The target was a DUF7352 domain-containing protein from Acinetobacter, possibly represented here by a single domain. The binder, a 115-residue nanobody, was modelled against a site formed by several strands and nearby loops. All structures and binding effects described here were computed, and none should be taken as an experimental result.

Target sequence: MKVVHKFPVTQAWEQTFEVSEGAQVLDIELSDGQPCVWMLIDLNAPKVPLTIFATHTGQLLQHEHGIYIKTLHVFNNLGQNIVTHFFRKP

Starting nanobody sequence: QVQLQESGGGLVQAGGSLRLSCAASGSISSDYRMTWYRQAPGKQREWVATMLSSGSKIYASSVEGRFTLSRDNAKNTVYLQMNSLKPEDTAVYYCNLDLPFASYWGQGTQVTVSS

Co-folded model of the target and the binder:
């Protein structure tokens, strides 16, 4: 049995979600001004960690970049237009 | 809101040392990237060194072996120890604190290295 779940994405360069084995990242986007990630979850599969990480344009990547997910453009409350690239760790 | 203040710049002779500080005011988590940039008059801003949220440190090749990053989380302060200074290191040094959805900059501190 599969369902789409939404998780908040915080001000962290890496974050780990406990999700079903084989979960698929569908999108990262703003929901009511909050960055979120949507995942396709198998309710019958065991829970495993899934890690996403972020970087800015021009920043060095220290590790294998993994699988690209999305580039998000956020206009924040400091008046900045921040561009953030998200990847899934393998 | 986070505000950054650089200090520790000044005039020093070649071969000398300076320690720059970047103090953050406000509540700040340890999950940030702190970068030092420098800019000499008439030149583009140049990346110098970055402390990653993991605590890993990376340096531009022009400063590696001479400059060292360190952090004091109790004081919300990041340091750049600059040794074996050269006239080419003369610049305004800026600290930058990056989060995935925000970026903060200090006002800069002047470093002048005389021959």
């Amino acid at each position: 049995m599969k369902v789409v779940h939404k998780f908040p994405v915080t001000q962290a360069w890496e974050q780990t979600f406990e999700v079903s084995e084989g979960a698929q990242v569908l999108d990262i986007e703003l929901s009511d001004g909050q960055p979120c990630v949507w995942m396709l979850i198998d309710l019958n599969a065991p829970k495993v960690p899934l890690t996403i990480f972020a970087t800015h344009t021009g920043q060095l990547l220290q590790h294998e970049h993994g699988i690209y997910i999305k580039t998000l453009h956020v206009f924040n409350n400091l008046g900045q237009n921040i561009v953030t690239h998200f990847f899934r760790k393998p | 809101q986070v505000q950054l203040q650089e200090s520790g710049g000044g005039l020093v002779q070649a071969g000398g040392s300076l320690r720059l500080s970047c103090a953050a005011s406000g509540s700040i988590s340890s999950d940030y990237r702190m970068t030092w940039y420098r800019q000499a008059p008439g030149k583009q801003r140049e990346w110098v060194a970055t402390m990653l949220s993991s605590g890993s440190k990376i340096y531009a090749s022009s400063v590696e072996g001479r400059f060292t990053l360190s952090r004091d989380n109790a004081k919300n302060t990041v340091y750049l120890q600059m040794n074996s200074l050269k006239p080419e290191d003369t610049a305004v040094y800026y600290c930058n604190l990056d989060l995935p959805f925000a970026s903060y900059w200090g006002q800069g501190t002047q470093v002048t290295v005389s021959s």

Residues were numbered sequentially along each chain, without an antibody numbering scheme. The site included target strand residues P35, V74, N76, I82, T84 and F86, and the loop stretches V9 to W13 and H56 to Q62. The nanobody met it through all three binding loops, CDR1, CDR2 and CDR3. A script chose the mutations, all in the nanobody, and each design was built on and compared with the running best, initially the starting sequence.

The first design combined I58N in CDR2 with A102D in CDR3. I58 had packed against target L60, while A102 only grazed target Q11, N76, L78, Q80 and I82. The pair was predicted to boost binding and became the running best. N58 still met L60, and D102 packed and hydrogen-bonded with N76, although the backbone bonds from nanobody F101 and S103 to target N76 and Q80 disappeared. A carboxylate suits an asparagine amide, which may explain the gain, but neither mutation was tested alone.

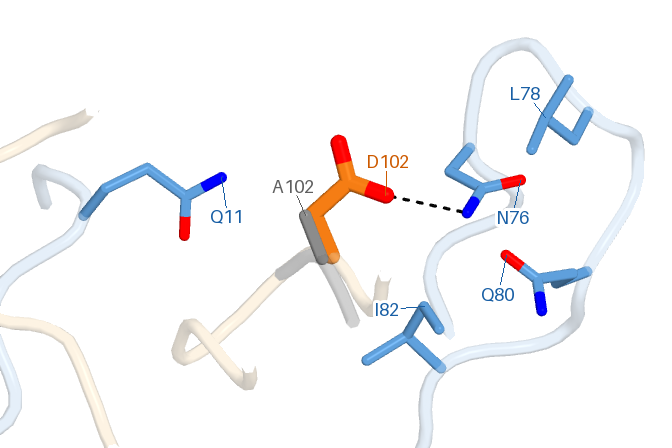
A102D is shown with target Q11, N76, L78, Q80 and I82, with the old side chain in gray, the new one in orange and target residues in blue. Throughout, dashed lines are the polar contacts of just the one model drawn; the text follows the consensus of the predictions, so the two can differ.

P100S and S103Y both altered CDR3. P100 had rested on target Q11, A12 and W13, its backbone hydrogen-bonding to target H56 and T84, whereas S103 lay loosely near target N76, Q80 and I82. This design was predicted to diminish binding sharply. The model could not place the nanobody reliably. Losing proline's rigid ring may have loosened the loop, though the tyrosine could also have contributed.

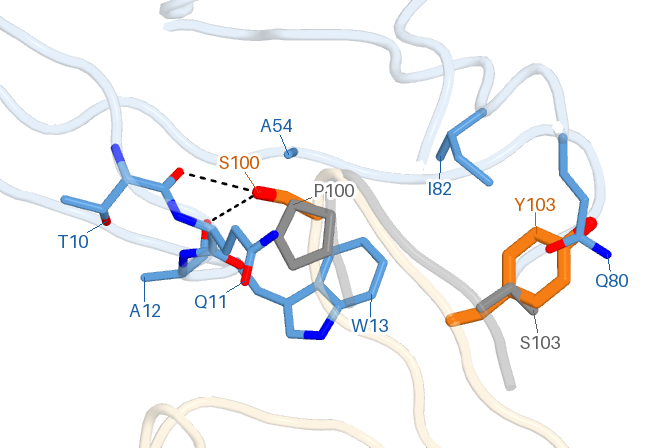
P100S and S103Y are shown with target Q11, A12, W13, Q80 and I82.

R33K in CDR1 was paired with F101V in CDR3. R33 had packed on target W13 and hydrogen-bonded to target Q59. F101 had contacted target V9, Q11, P35, V74 and F86, with a backbone bond to Q11. Together the mutations were predicted to diminish binding greatly. K33 kept W13 but lost Q59, and V101 retained only packing on Q11. Valine was probably too small for this largely hydrophobic pocket, but the two losses could not be separated.

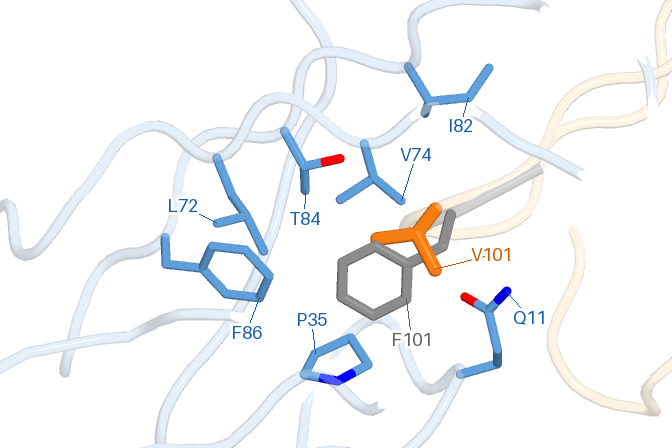
F101V is shown with target Q11, P35, V74 and F86.

P100H changed only the CDR3 proline lying against target Q11, A12 and W13. It was predicted to diminish binding severely, and no dependable binding arrangement emerged. Replacing this residue alone was therefore enough to unsettle the modelled complex, perhaps because histidine cannot restrain the backbone as proline does.

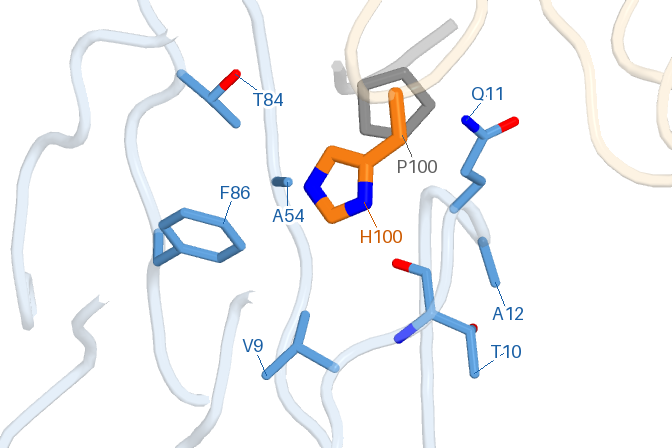
P100H is shown with target V9, T10, Q11 and A12.

F101I put a branched aliphatic side chain in place of the ring that touched target V9, Q11, P35, V74 and F86. The mutation was predicted to diminish binding. I101 preserved the Q11 contacts and packing on P35, but no longer reached V9, V74 or F86. Hydrophobicity alone seemed insufficient without phenylalanine's length and flat face.

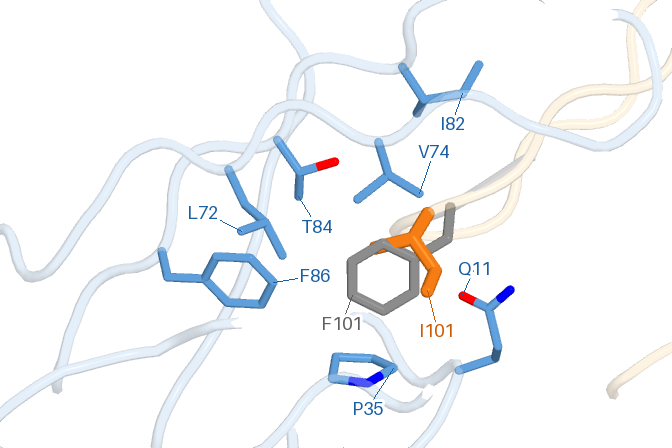
F101I is shown with target Q11, P35, V74 and F86.

The next design carried M34V in CDR1 and D98T in CDR3. M34 had no consistent target contact, while D98 packed on target W13 and H56 and hydrogen-bonded to H56 and target Q59. The combination was predicted to boost binding, and both mutations were carried forward. V34 likewise stayed off the target, and T98 kept these contacts except the H56 hydrogen bond. The contacts did not explain the gain, although a neutral residue may be easier to bury beside tryptophan.

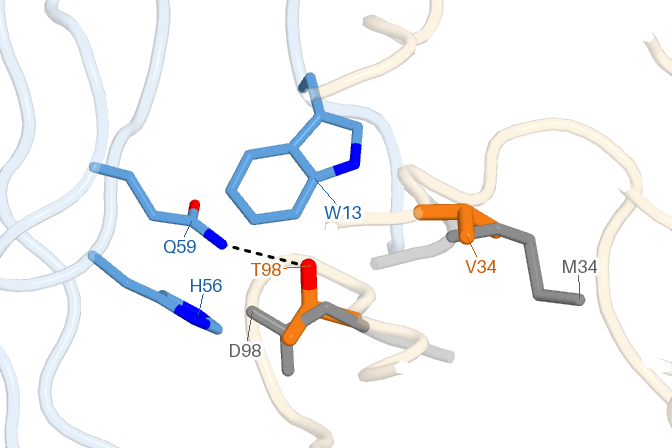
D98T and M34V are shown with target W13, H56 and Q59.

L99D and D102G were introduced together in CDR3. L99 had packed on target Q11 and bonded through its backbone to target H56, and D102 had engaged target N76. The design was predicted to diminish binding. D99 kept the backbone bond but not the packing, G102 only brushed target H56 and I82, and nanobody F101 lost its bond to Q11. Either the lost side-chain contacts or glycine's flexibility could have been responsible.

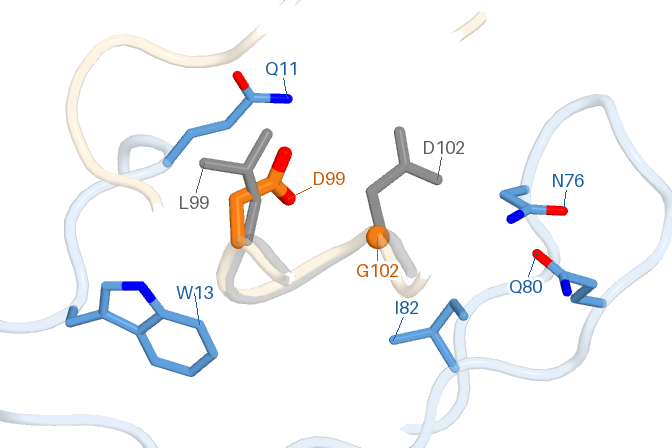
L99D and D102G are shown with target Q11, W13 and N76.

L99W and P100Y placed aromatics at adjacent CDR3 positions, where leucine had touched target Q11 and proline had touched target Q11, A12 and W13. They were predicted to diminish binding substantially, leaving the nanobody's placement uncertain. This agreed with the earlier proline replacements, although the bulk of tryptophan may have added to the effect.

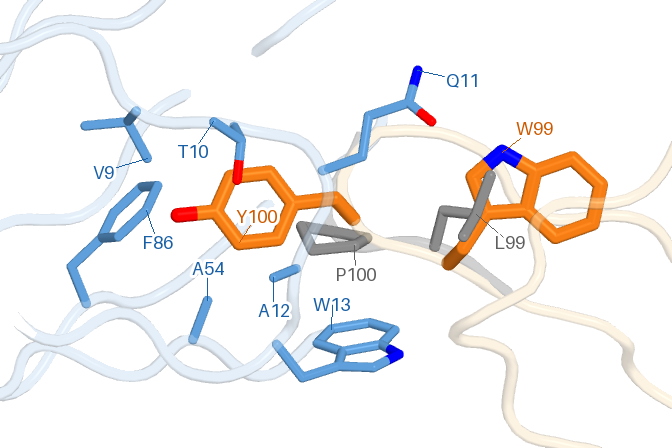
P100Y and L99W are shown with target T10, Q11, A12 and W13.

R33Y replaced the CDR1 arginine that contacted target W13 and Q59, and S103R replaced the CDR3 serine at the margin near target I82. The pair was predicted to diminish binding. Y33 packed on W13 and Q59 without the hydrogen bond, and R103 packed on I82. Nanobody W47 and N58 both lost contact with target L60, suggesting that this flank had loosened, though through which mutation was unclear.

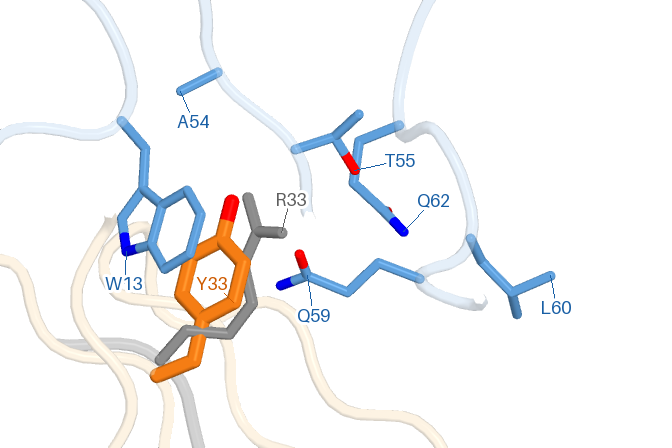
R33Y is shown with target W13, Q59, L60 and Q62.

K57T changed a CDR2 lysine that made no sustained contact with the target. It was predicted to boost binding and joined the running best. T57 had no lasting contact either, so the interface offered no direct explanation. Threonine's preference for extended backbones may have helped support CDR2.

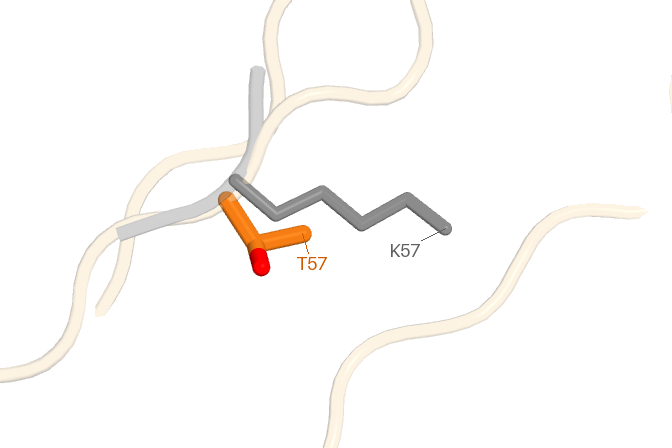
K57T is shown with no target residue close enough to be drawn.

N58L in CDR2 was combined with S103H in CDR3. In the running best, N58 packed on target L60 and also hydrogen-bonded to target Q62, while S103 remained only lightly engaged. These mutations were predicted to diminish binding by a wide margin. L58 kept L60 but could not form the Q62 bond, H103 packed on target I82, and nanobody L99 lost target Q11. The missing polar contact may have mattered, but histidine's share was unknown.

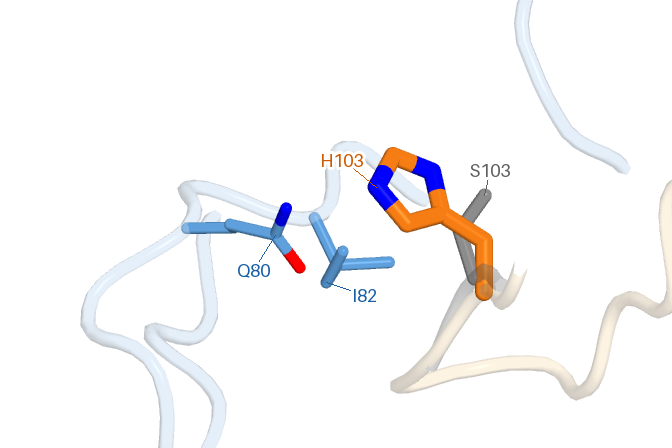
S103H is shown with target Q80 and I82.

P100F and D102L replaced the proline against target Q11, A12 and W13 and the aspartate bonded to target N76. This CDR3 pair was predicted to diminish binding markedly. F100 additionally reached target V9, A54 and F86 but lost the backbone bond to target T84, and L102 packed on N76 and target L78 without a hydrogen bond. New bonds formed elsewhere, while nanobody D31 lost contacts with A12 and W13. The extra packing apparently did not compensate for the disturbed contacts.

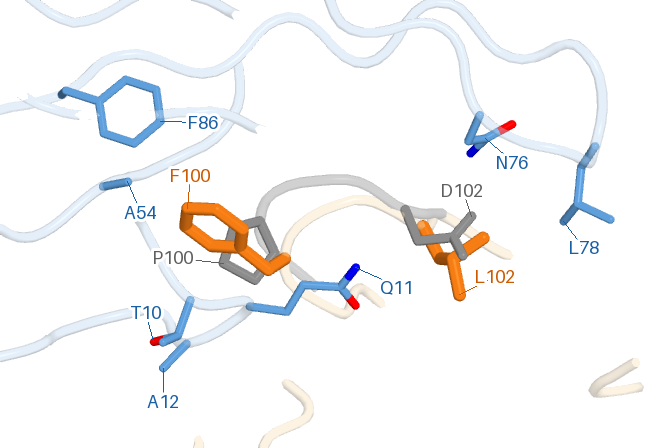
P100F and D102L are shown with target Q11, A12, N76, L78 and F86.

L99R introduced a long, charged side chain where the CDR3 leucine had packed on target Q11 and made a backbone bond to target H56. The change was predicted to diminish binding. R99 preserved both interactions, but nanobody D31 lost its packing on target A12 and its bond to the backbone of target W13. The cost may therefore have been indirect, arising in CDR1.

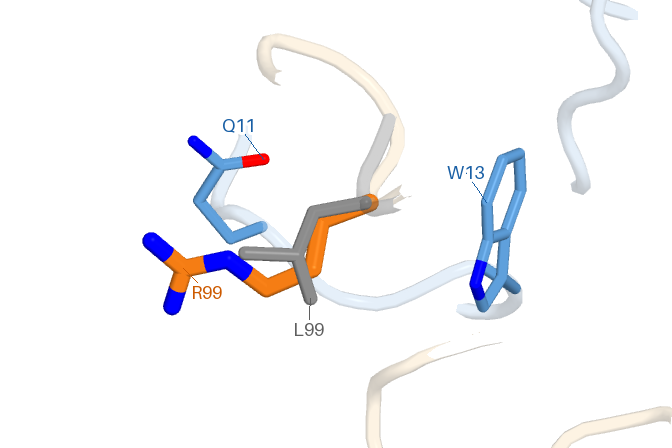
L99R is shown with target Q11 and W13.

D31F altered that CDR1 aspartate, which packed on target A12 and hydrogen-bonded to target W13 through both its backbone and its side chain. The mutation was predicted to diminish binding. F31 kept only the bond made by its backbone, while nanobody S103 regained a bond to target Q80. Phenylalanine has no polar group to replace the carboxylate, a likely reason for the decline.

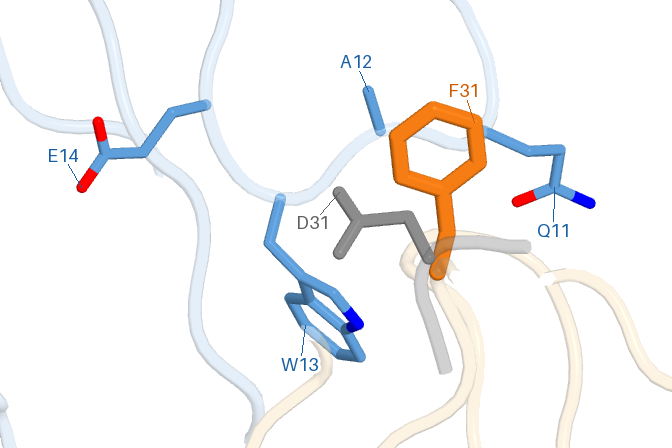
D31F is shown with target A12, W13 and E14.

D31E lengthened the same side chain beside target A12 and W13 while keeping its charge. This substitution was predicted to diminish binding. E31 retained the A12 packing and its own backbone bond, but its carboxylate did not bond to the W13 backbone. Side-chain length thus appeared to matter, and negative charge was not enough.

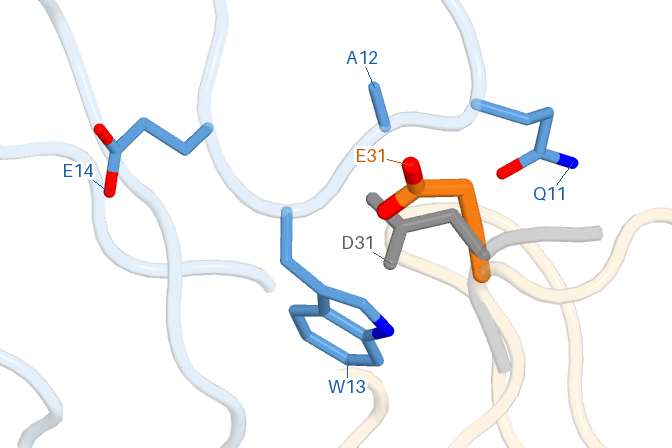
D31E is shown with target A12, W13 and E14.

P100Q and F101Y changed the CDR3 pair spanning target Q11, A12 and W13 and the pocket lined by target V9, P35, V74 and F86. The design was predicted to diminish binding greatly. Q100 gained hydrogen bonds to the target backbone from T10 to A12, but Y101 lost V9, P35 and F86 while gaining target I82. Nanobody D31 also lost its W13 bonds. The new polar contacts seemingly could not offset poorer pocket filling and the loss of proline.

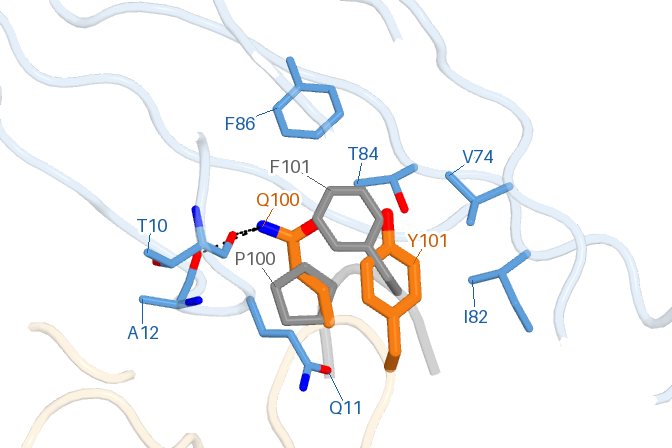
P100Q and F101Y are shown with target T10, Q11, A12, V74 and F86.

D31Y and P100W substituted aromatics for the CDR1 and CDR3 residues that both touched target A12 and W13. They were predicted to diminish binding sharply. The nanobody shifted on the target, with Y31 keeping only A12 and W100 reaching target P35, V74 and F86, normally partners of nanobody F101. Nanobody T98 lost its packing on W13 and target H56. Tryptophan may have competed for the pocket, although D31Y probably carried its own cost.

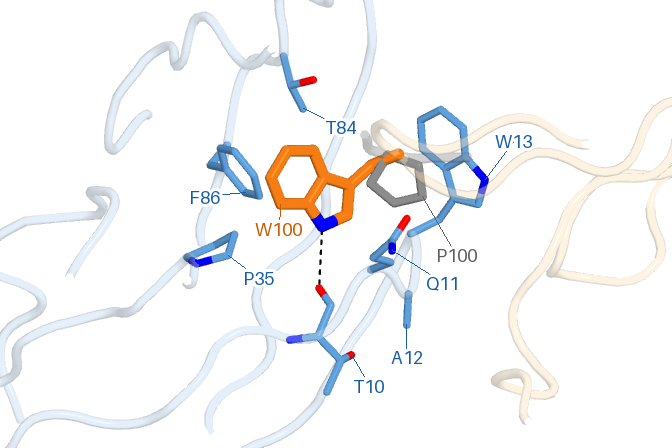
P100W is shown with target Q11, W13, P35 and F86.

D31W placed the largest aromatic at the CDR1 position beside target A12 and W13. On its own, it was predicted to diminish binding severely. W31 kept the A12 packing and its own backbone bond but, like the other replacements, made no side-chain bond to the W13 backbone. The contacts did not explain the larger penalty, which may have reflected bulk.

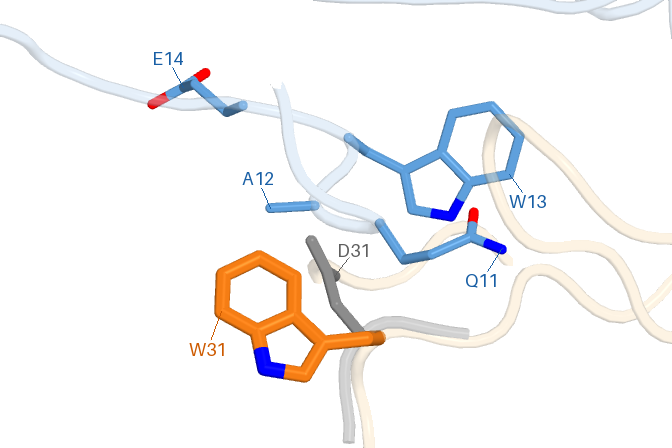
D31W is shown with target A12, W13 and E14.

L52H in CDR2 was paired with D102L in CDR3. L52 had packed on target Q62, and D102 had hydrogen-bonded to target N76. The combination was predicted to diminish binding. H52 and nanobody S56 gained hydrogen bonds to Q62, while L102 packed on target Q11 and L78. The backbone bonds from nanobody F101 and S103 to N76 and target Q80 returned, as with the original alanine. Losing the aspartate may have outweighed these gains, but histidine's effect was not isolated.

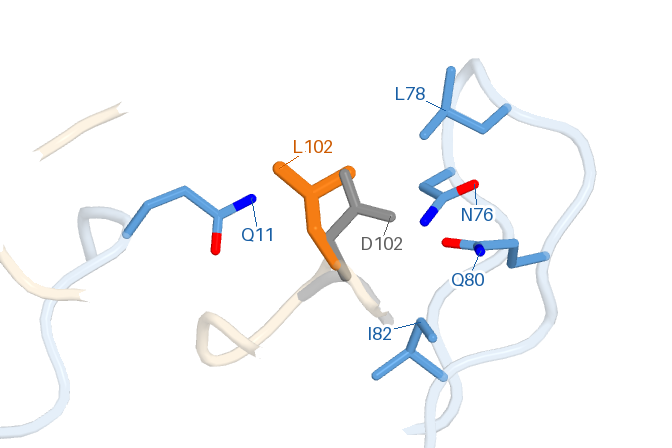
D102L is shown with target Q11, N76, L78 and Q80.

The best design overall carried M34V, K57T, I58N, D98T and A102D. Together these were predicted to boost binding greatly over the starting nanobody, and the interface was modelled with confidence.

Final nanobody sequence: QVQLQESGGGLVQAGGSLRLSCAASGSISSDYRVTWYRQAPGKQREWVATMLSSGSTNYASSVEGRFTLSRDNAKNTVYLQMNSLKPEDTAVYYCNLTLPFDSYWGQGTQVTVSS

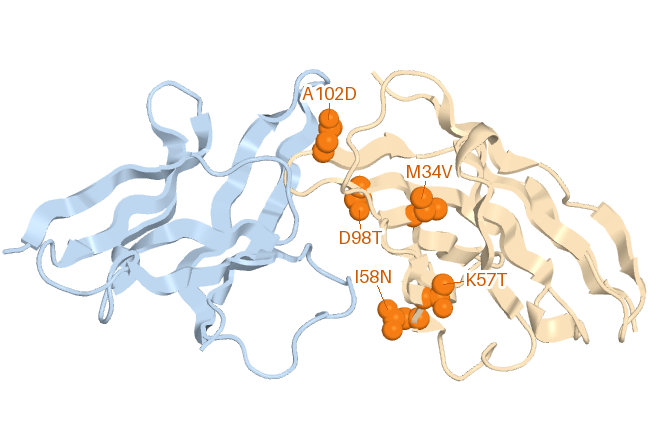
The whole final complex is shown with the target in pale blue, the nanobody in pale orange and the side chains that differ from the start as orange spheres.

The predictions favored an interface centered on nanobody P100 and F101, with a compact, rigid proline against target Q11 to W13 and a phenylalanine filling the pocket of target V9, P35, V74 and F86. They also favored a short aspartate at nanobody position 31 to bond to the target W13 backbone, and leucine over arginine at position 99. Evidence from paired mutations, which was less certain, supported nanobody R33 and T98 beside target W13 and Q59, N58 beside target L60 and Q62, and D102 opposite target N76. Threonine was preferred to lysine at position 57 despite making no steady contact.

The changes to avoid, according to these predictions, were replacing P100, shrinking F101, and lengthening D31 or making it aromatic. Larger residues at position 103 never appeared in an improved design, though they were not tested alone. Added packing or hydrogen bonds were not favored when they came at the expense of these established interactions.